# Side-chain changes in a minibinder against a Nitrospina DUF1731 protein

The starting design was a helical minibinder of 63 residues, set against a DUF1731 domain-containing protein from Nitrospina sp. All structures and binding effects described here were computed, and none was measured in a laboratory.

Target sequence: MGLRDLSDLLLYSQKVSAEKICKNGFEFKYPKLEEAFKEVCEHSYHEIKIEQWVPQSINKTFAFFKEAKNLEKLTPDFLKFKILSQSTPEIQNGTKFTYRLSLHGIPVTWKSKISDWKPVSKFSDIQIKGPYSHWYHTHKFEEKNGGTLIKDHVVYKVPFGLLGDLIVGKWIKKDLETIFSYRTKTIDTLMNN

Starting binder sequence: LEELLRELRKKTPMQIFRIAVVVQQEVDDLKEEGLEGTEEVNELEELVRFILVVAAQEAARAQ

The two are predicted to dock like this:
């Protein structure tokens, strides 16, 4: 279990990173802690995969996601999500966004960049600076059964590596499940017309 | 420092963790401005480590 053991380890070695511990074969006095580190290191990134069908053409579906104000609609109110800036008047490859949001009452600024821009089939939202150490969200759109299949694929890493995963990893996963559940319901509401 | 500890302990482990992330963003910003190695950046890095220790301690108590 080992949060206390990890806290003690951090106090002893203020410059030792969780990644360094895992790669160097650190000899632990506590074999249970070593097993926990190895398990977390083998799953150092996290994934979210969601598919959702909407009864709208691929062109209308992509146009919805192309408009930044619609992205604000897809986030729960408790995040207090606001787009502060958009670097180009129309979204294109390389367009940068700055967002403001509240994570558990802590105000956070998030900067992202649009990549892999391929209208009307695909684009990605990559974190430049924000609340994760890695965030890569790919949106794919496919024509299917007279509508559009929306595919979301997120790859993320919790800040501070192994320590972050152990302190808050499950909590962050639960938060993201809530956020994406809201997104799914909101898309259904807005696009089933 | 003791005042900071008292304020941090009023918060949940997730809130404490998020504060550490925000301070780390400031560290990263200062490094991009060419200020890596300055006393200010070093002090902020120590602050991040302190906050993370508190977060880990409070998370352990919640178990």
């Amino acid at each position: 279990m080992g949060l206390r053991d990890l806290s003690d380890l951090l106090l002893y070695s203020q410059k030792v990173s969780a990644e360094k511990i895992c790669k160097n074969g650190f000899e632990f006095k506590y074999p249970k802690l070593e097993e926990a580190f190895k398990e977390v290191c083998e799953h150092s990134y996290h994934e979210i995969k969601i598919e959702q069908w909407v009864p709208q053409s691929i062109n209308k579906t992509f146009a919805f996601f192309k408009e930044a104000k619609n992205l604000e609609k897809l986030t729960p109110d408790f995040l207090k999500f606001k787009i502060l800036s958009q670097s180009t008047p129309e979204i294109q490859n390389g367009t940068k966004f700055t967002y403001r949001l509240s994570l558990h009452g802590i105000p956070v600024t998030w900067k992202s960049k649009i990549s892999d821009w391929k209208p009307v089939s695909k684009f990605s939202d990559i974190q430049i600076k924000g609340p994760y150490s890695h965030w890569y969200h790919t949106h794919k759109f496919e024509e299917k059964n007279g509508g559009t299949l929306i595919k979301d694929h997120v790859v993320y890493k919790v800040p501070f590596g192994l320590l972050g995963d152990l302190i808050v990893g499950k909590w962050i996963k639960k938060d993201l499940e809530t956020i994406f559940s809201y997104r799914t319901k909101t898309i259904d509401t807005l696009m089933n017309n | 420092l003791e005042e900071l500890l008292r304020e941090l302990r009023k918060k949940t482990p997730m809130q404490i963790f998020r504060i550490a992330v925000v301070v780390q963003q400031e560290v990263d910003d200062l490094k991009e401005e060419g200020l890596e190695g300055t006393e200010e950046v070093n002090e902020l890095e120590e602050l991040v480590r302190f906050i993370l220790v508190v977060a880990a301690q409070e998370a352990a108590r919640a178990q």

The binder's second helix made most of the contacts. It lay across the target's Leu103, His104 and Ile106, the loop containing Pro159 and Phe160, and the helix carrying Val168 and Trp171, while its Asp29 and Glu32 formed salt bridges with target Lys129. The third helix rested mainly on target Phe160 and Ile167.

Each step changed the baseline, meaning the best design up to that point, and was compared with it.

## Step 1: V53A+Q57E

In the binder's third helix, Val53 packed against target Leu10 and Leu11, and Gln57 grazed target Ser7. Variant V53A+Q57E was predicted to bind about as well as the baseline and was not kept. Neither new residue held a steady target contact, which suggests that the lost contacts contributed little.

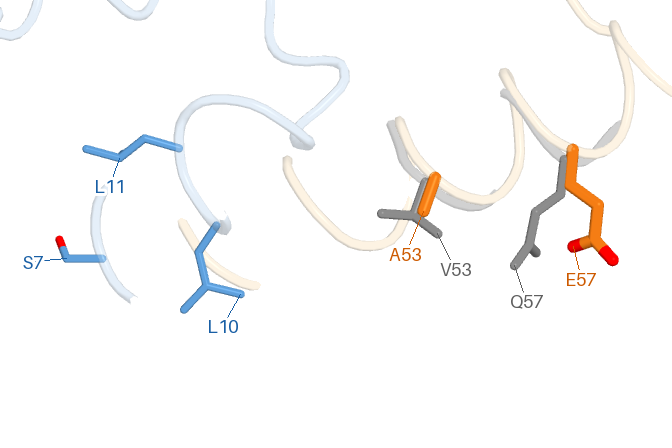
V53A+Q57E near target Ser7, Leu10 and Leu11, with old side chains gray, new ones orange and target residues blue. Throughout, dashed lines are the polar contacts of just the one model drawn; some don't hold up in repeat predictions, and the text doesn't count them.

## Step 2: V21N+Q25M

In the second helix, Val21 packed against target Pro159 and Phe160, while Gln25 hydrogen-bonded to the backbone of target Gly130. With V21N+Q25M, the modelled association improved greatly, and the variant became the baseline.

Asn21 kept only the Pro159 contact, and Met25 packed against target Val108, Lys129 and Gly130. Methionine's flexible, nonpolar chain may suit this surface better than an amide, although the gain cannot be assigned to either change alone.

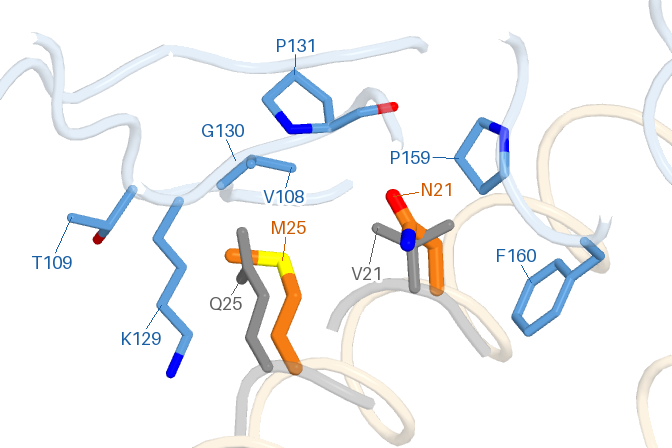
V21N+Q25M with target Val108, Lys129, Gly130, Pro159 and Phe160.

## Step 3: R18Y

The binder's Arg18, in the second helix, packed against target Leu103 and Ile106 and hydrogen-bonded to the backbone of Pro131. Incorporating R18Y was predicted to boost affinity, and it was carried forward.

Tyr18 retained the packing and added target His104. Elsewhere, binder Asn21 took up a hydrogen bond to the Pro131 backbone, Ala59 met target Trp171, and Phe17 lost target Val158. An aromatic ring probably suited this largely nonpolar patch better than a charged chain, with asparagine supplying the backbone's polar partner.

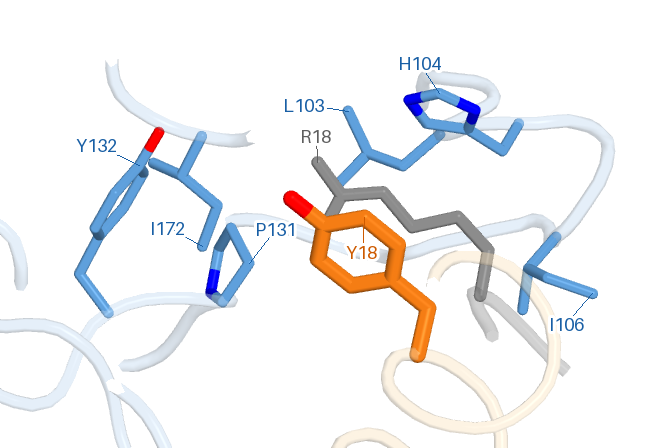
R18Y with target Leu103, His104, Ile106 and Pro131.

## Step 4: A55V

Ala55, in the binder's third helix, made only glancing contact with target Ile167. Computed affinity after A55V stood level with that of the baseline, so alanine stayed. Valine did pack against Ile167, and binder Phe17 traded target Gly164 for Ile172. The extra bulk apparently fitted without adding much.

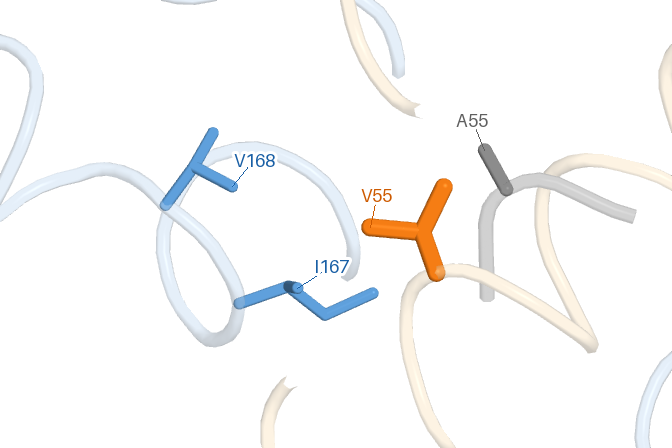
A55V beside target Ile167 and Val168.

## Step 5: M25R+E46L

Binder Met25 lay against target Val108, Lys129 and Gly130, with a backbone hydrogen bond to Lys129. Glu46, in the third helix, had no lasting target contact. Variant M25R+E46L behaved as a weaker binder in the prediction and was set aside.

Arg25 still touched Gly130 and hydrogen-bonded to the backbone of target Thr109, but lost Val108 and Lys129. Giving up that packing and placing a positive charge near a lysine could explain the decline. Leu46 stayed off the target, though it may also have contributed.

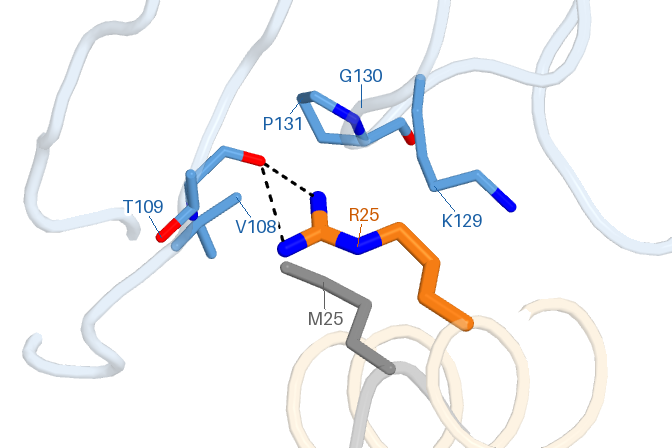
M25R with target Val108, Thr109, Lys129 and Gly130.

## Step 6: A55V+Q57E

Binder Ala55 only brushed target Ile167, and Gln57 had no steady partner in this baseline. With A55V+Q57E, the predicted association seemed to hold, and the baseline was unchanged. Val55 packed against Ile167, binder Phe17 shifted as in step 4, and Glu57 stayed clear of the target, apparently adding nothing.

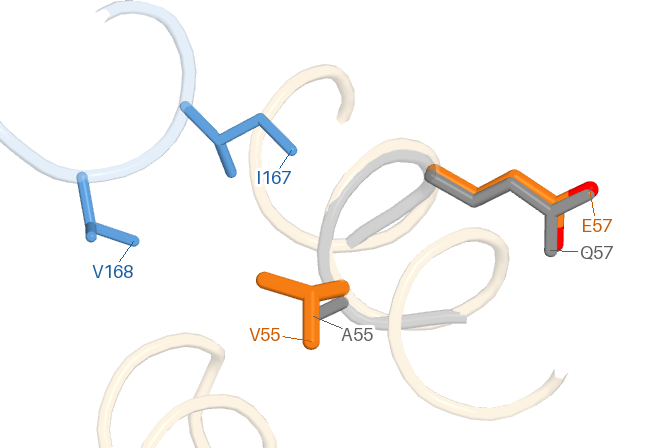
A55V+Q57E near target Ile167 and Val168, with the old binder laid onto the new pose.

## Step 7: F17L+R49Y

Phe17, in the binder's second helix, nestled among target Pro159, Phe160, Gly164 and Val168. Arg49, in the third, grazed target Gln14. Incorporating F17L+R49Y was predicted to reduce affinity sharply, and the pair was dropped.

No reliable pose emerged, so the new contacts are unknown. Leucine may have filled the hydrophobic site less well than the broad phenyl ring, but an effect of Tyr49 cannot be excluded.

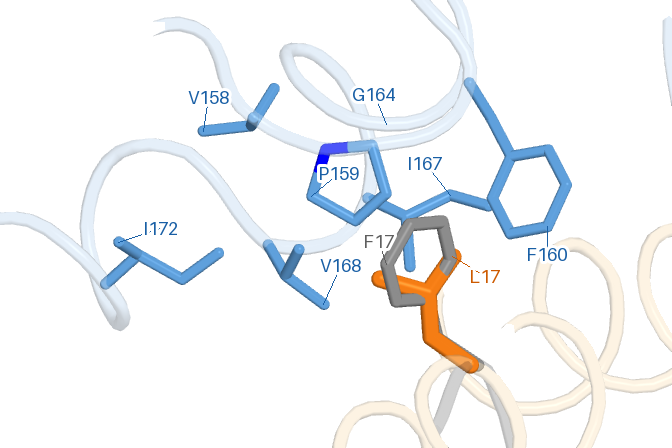
F17L with target Pro159, Phe160, Gly164 and Val168.

## Step 8: L1G+I19F

Leu1, at the binder's N-terminus, made no consistent target contact, and Ile19, in the second helix, packed against target Ile106. Predicted affinity after L1G+I19F matched that of the baseline, which was retained. Gly1 also stayed off the target, and Phe19 only skimmed Ile106, suggesting that close packing from position 19 was not essential.

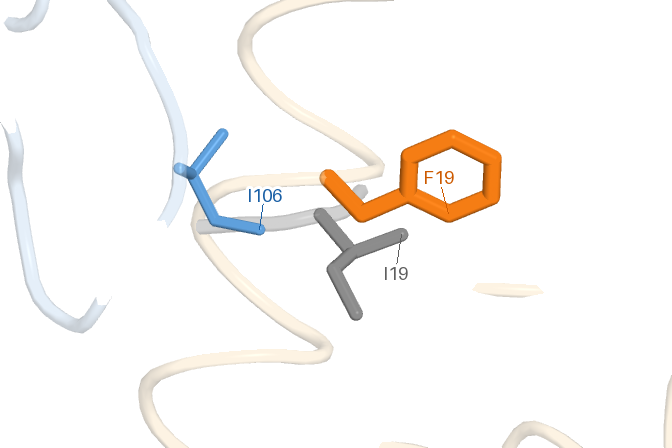
I19F beside target Ile106.

## Step 9: Q57E

This step changed only binder Gln57, which had no regular target partner. Variant Q57E was modelled as equivalent to the baseline and was not adopted. Glu57 brushed target Leu3, and binder Asn21 lost its packing on target Pro159. Position 57 seemed too peripheral for the charge to matter.

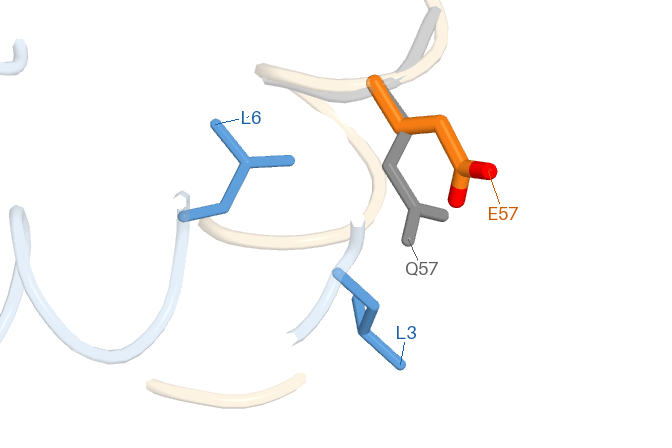
Q57E near target Leu3 and Leu6, with the old binder laid onto the new pose.

## Step 10: F50M+A56K

In the binder's third helix, Phe50 had no steady target contact and Ala56 packed against target Ile167. With F50M+A56K, the computed association stayed about the same, as did the baseline.

The pose shifted, with binder Lys56 and Ala55 both packing on Ile167, Asn21 leaving target Pro159, and Met50 still off the target. Lysine's hydrocarbon stem can provide nonpolar contact while its charge reaches water, which may explain the tolerance.

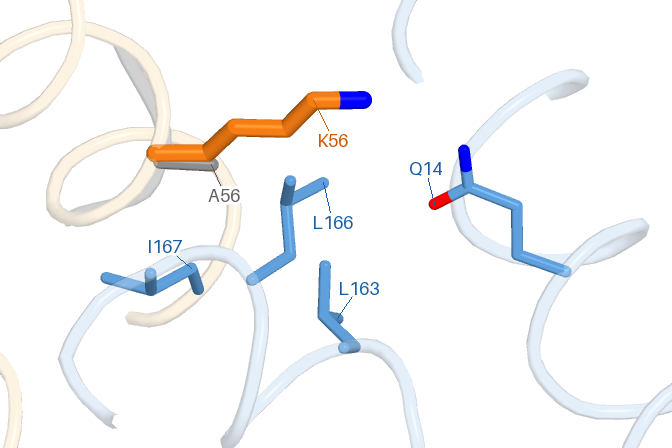
A56K near target Leu163, Leu166 and Ile167, with the old binder laid onto the new pose.

## Step 11: F50E+A55R

Binder Phe50 lay outside the interface, and Ala55 lightly touched target Ile167. Incorporating F50E+A55R was predicted to cut affinity severely, so neither change was kept.

Arg55 packed against Ile167 and hydrogen-bonded to its backbone, and binder Gln15 gained target Ile106. However, binder Pro13, Phe17 and Ala56 lost target Trp171, Gly164 and Ile167, respectively. Arginine may have crowded a spot that accepted valine. Alternatively, Glu50, which remained off the target, may have unsettled the binder's fold where nonpolar methionine had not.

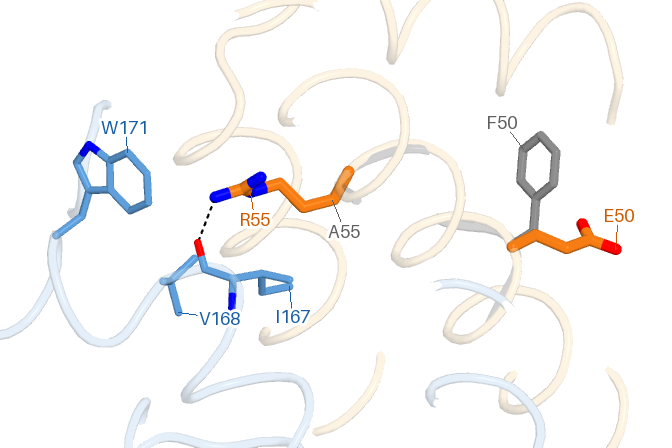
F50E+A55R with target Ile167, Val168 and Trp171, the old binder laid onto the new pose.

## Step 12: A20I+Q24V

Ala20 and Gln24, one turn apart on the binder's second helix, both packed against target Phe160. Predicted affinity after A20I+Q24V fell far below that of the baseline, and the variant was discarded.

Its pose was too uncertain to assign contacts. Both replacements are beta-branched, placing bulk close to the backbone, so they may have crowded Phe160 or weakened the helix.

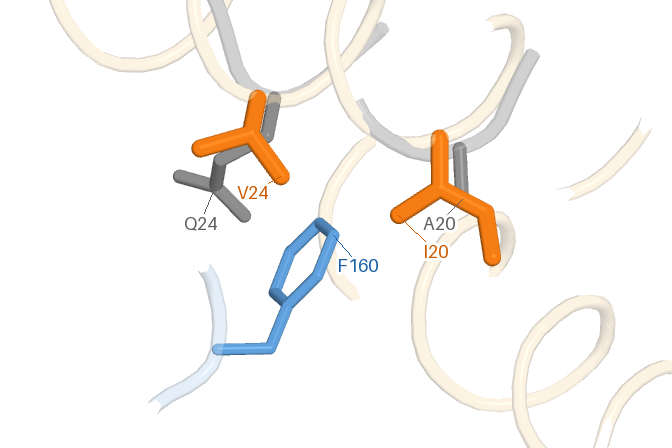
A20I+Q24V around target Phe160, with the variant laid onto the earlier design's pose.

## Step 13: E2Q+L52K

Glu2, in the binder's first helix, made no persistent target contact, while Leu52, in the third, packed against target Phe160. Variant E2Q+L52K behaved as a much poorer binder in the prediction and was not retained.

Gln2 stayed off the target and Lys52 still touched Phe160. Binder Phe17 swapped target Gly164 for Ile172, and Asn21 lost target Pro159, but both shifts had also appeared in neutral steps. A charge in the hydrophobic surroundings of Phe160 is the likelier cause, although L52K was not tried alone.

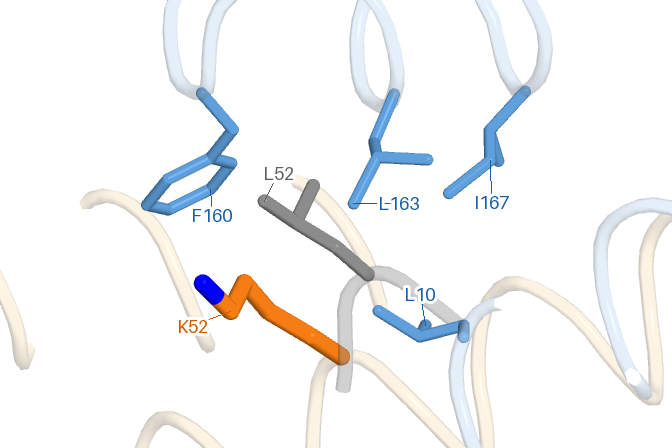
L52K with target Leu10, Phe160, Leu163 and Ile167.

## Step 14: Y18A

Binder Tyr18 covered target Leu103, His104 and Ile106. With Y18A, the modelled association deteriorated greatly, so tyrosine stayed. Ala18 reached only Ile106. Together with step 3, this suggests that the patch needed a large side chain, with tyrosine covering it better than arginine and alanine leaving much of it bare.

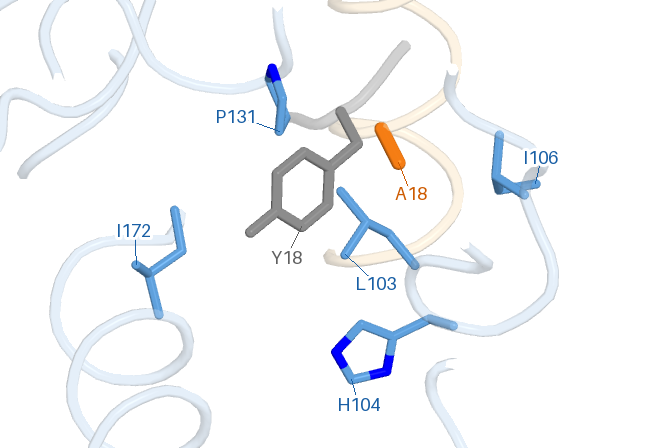
Y18A with target Leu103, His104 and Ile106.

## Step 15: M14Q

Met14, early in the binder's second helix, packed against target His104, Val168, Trp171 and Ile172. Incorporating M14Q was predicted to reduce affinity, and methionine was kept. The new glutamine still touched His104 and Trp171 but lost Val168 and Ile172. The two side chains are similar in length, so the amide's polarity was probably the problem at this nonpolar site.

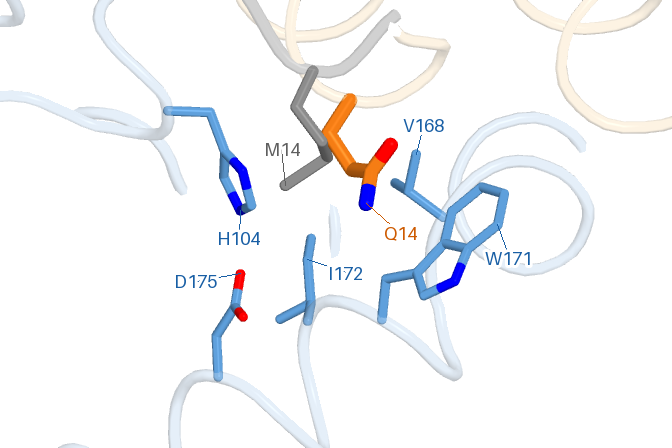
M14Q with target His104, Val168, Trp171 and Ile172.

## The final design

The best design came from step 3 and carried R18Y+V21N+Q25M. It was predicted to bind far better than the starting design, with a confidently modelled interface.

Final binder sequence: LEELLRELRKKTPMQIFYIANVVQMEVDDLKEEGLEGTEEVNELEELVRFILVVAAQEAARAQ

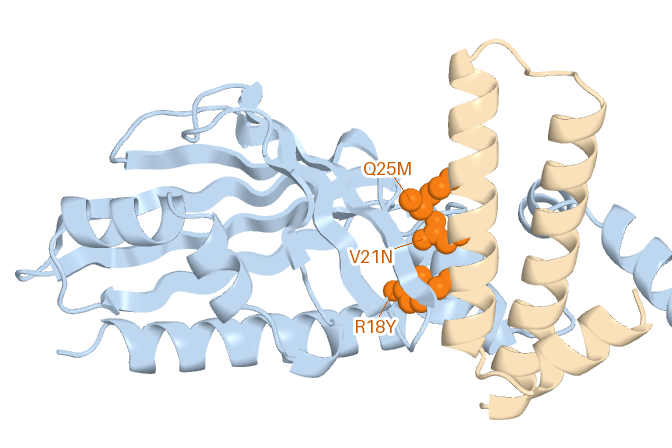
The whole final complex, with the target pale blue, the binder pale orange and side chains that differ from the start as orange spheres.

## What this target wants from a binder

The predictions favored a largely hydrophobic face on the binder's second helix. Single changes gave the clearest evidence, supporting a large aromatic at position 18 over target Leu103, His104 and Ile106, and nonpolar methionine at position 14 against target Val168 and Ile172.

Paired changes, which are less conclusive, favored Met25 beside target Val108 and Lys129, and Asn21, which in the final design hydrogen-bonded to the target's Pro131 backbone. They also supported keeping binder Phe17, Ala20, Gln24 and Leu52 around target Phe160. The salt bridge from binder Asp29 to target Lys129 persisted but was never tested.

The predictions argued against shrinking binder position 18 or making position 14 polar. More tentatively, they disfavored leucine at 17, beta-branching at 20 and 24, and charge at 25, 50, 52 or 55. Changes at positions 1, 19, 53, 56 and 57, like valine at 55, were tolerated without predicted benefit.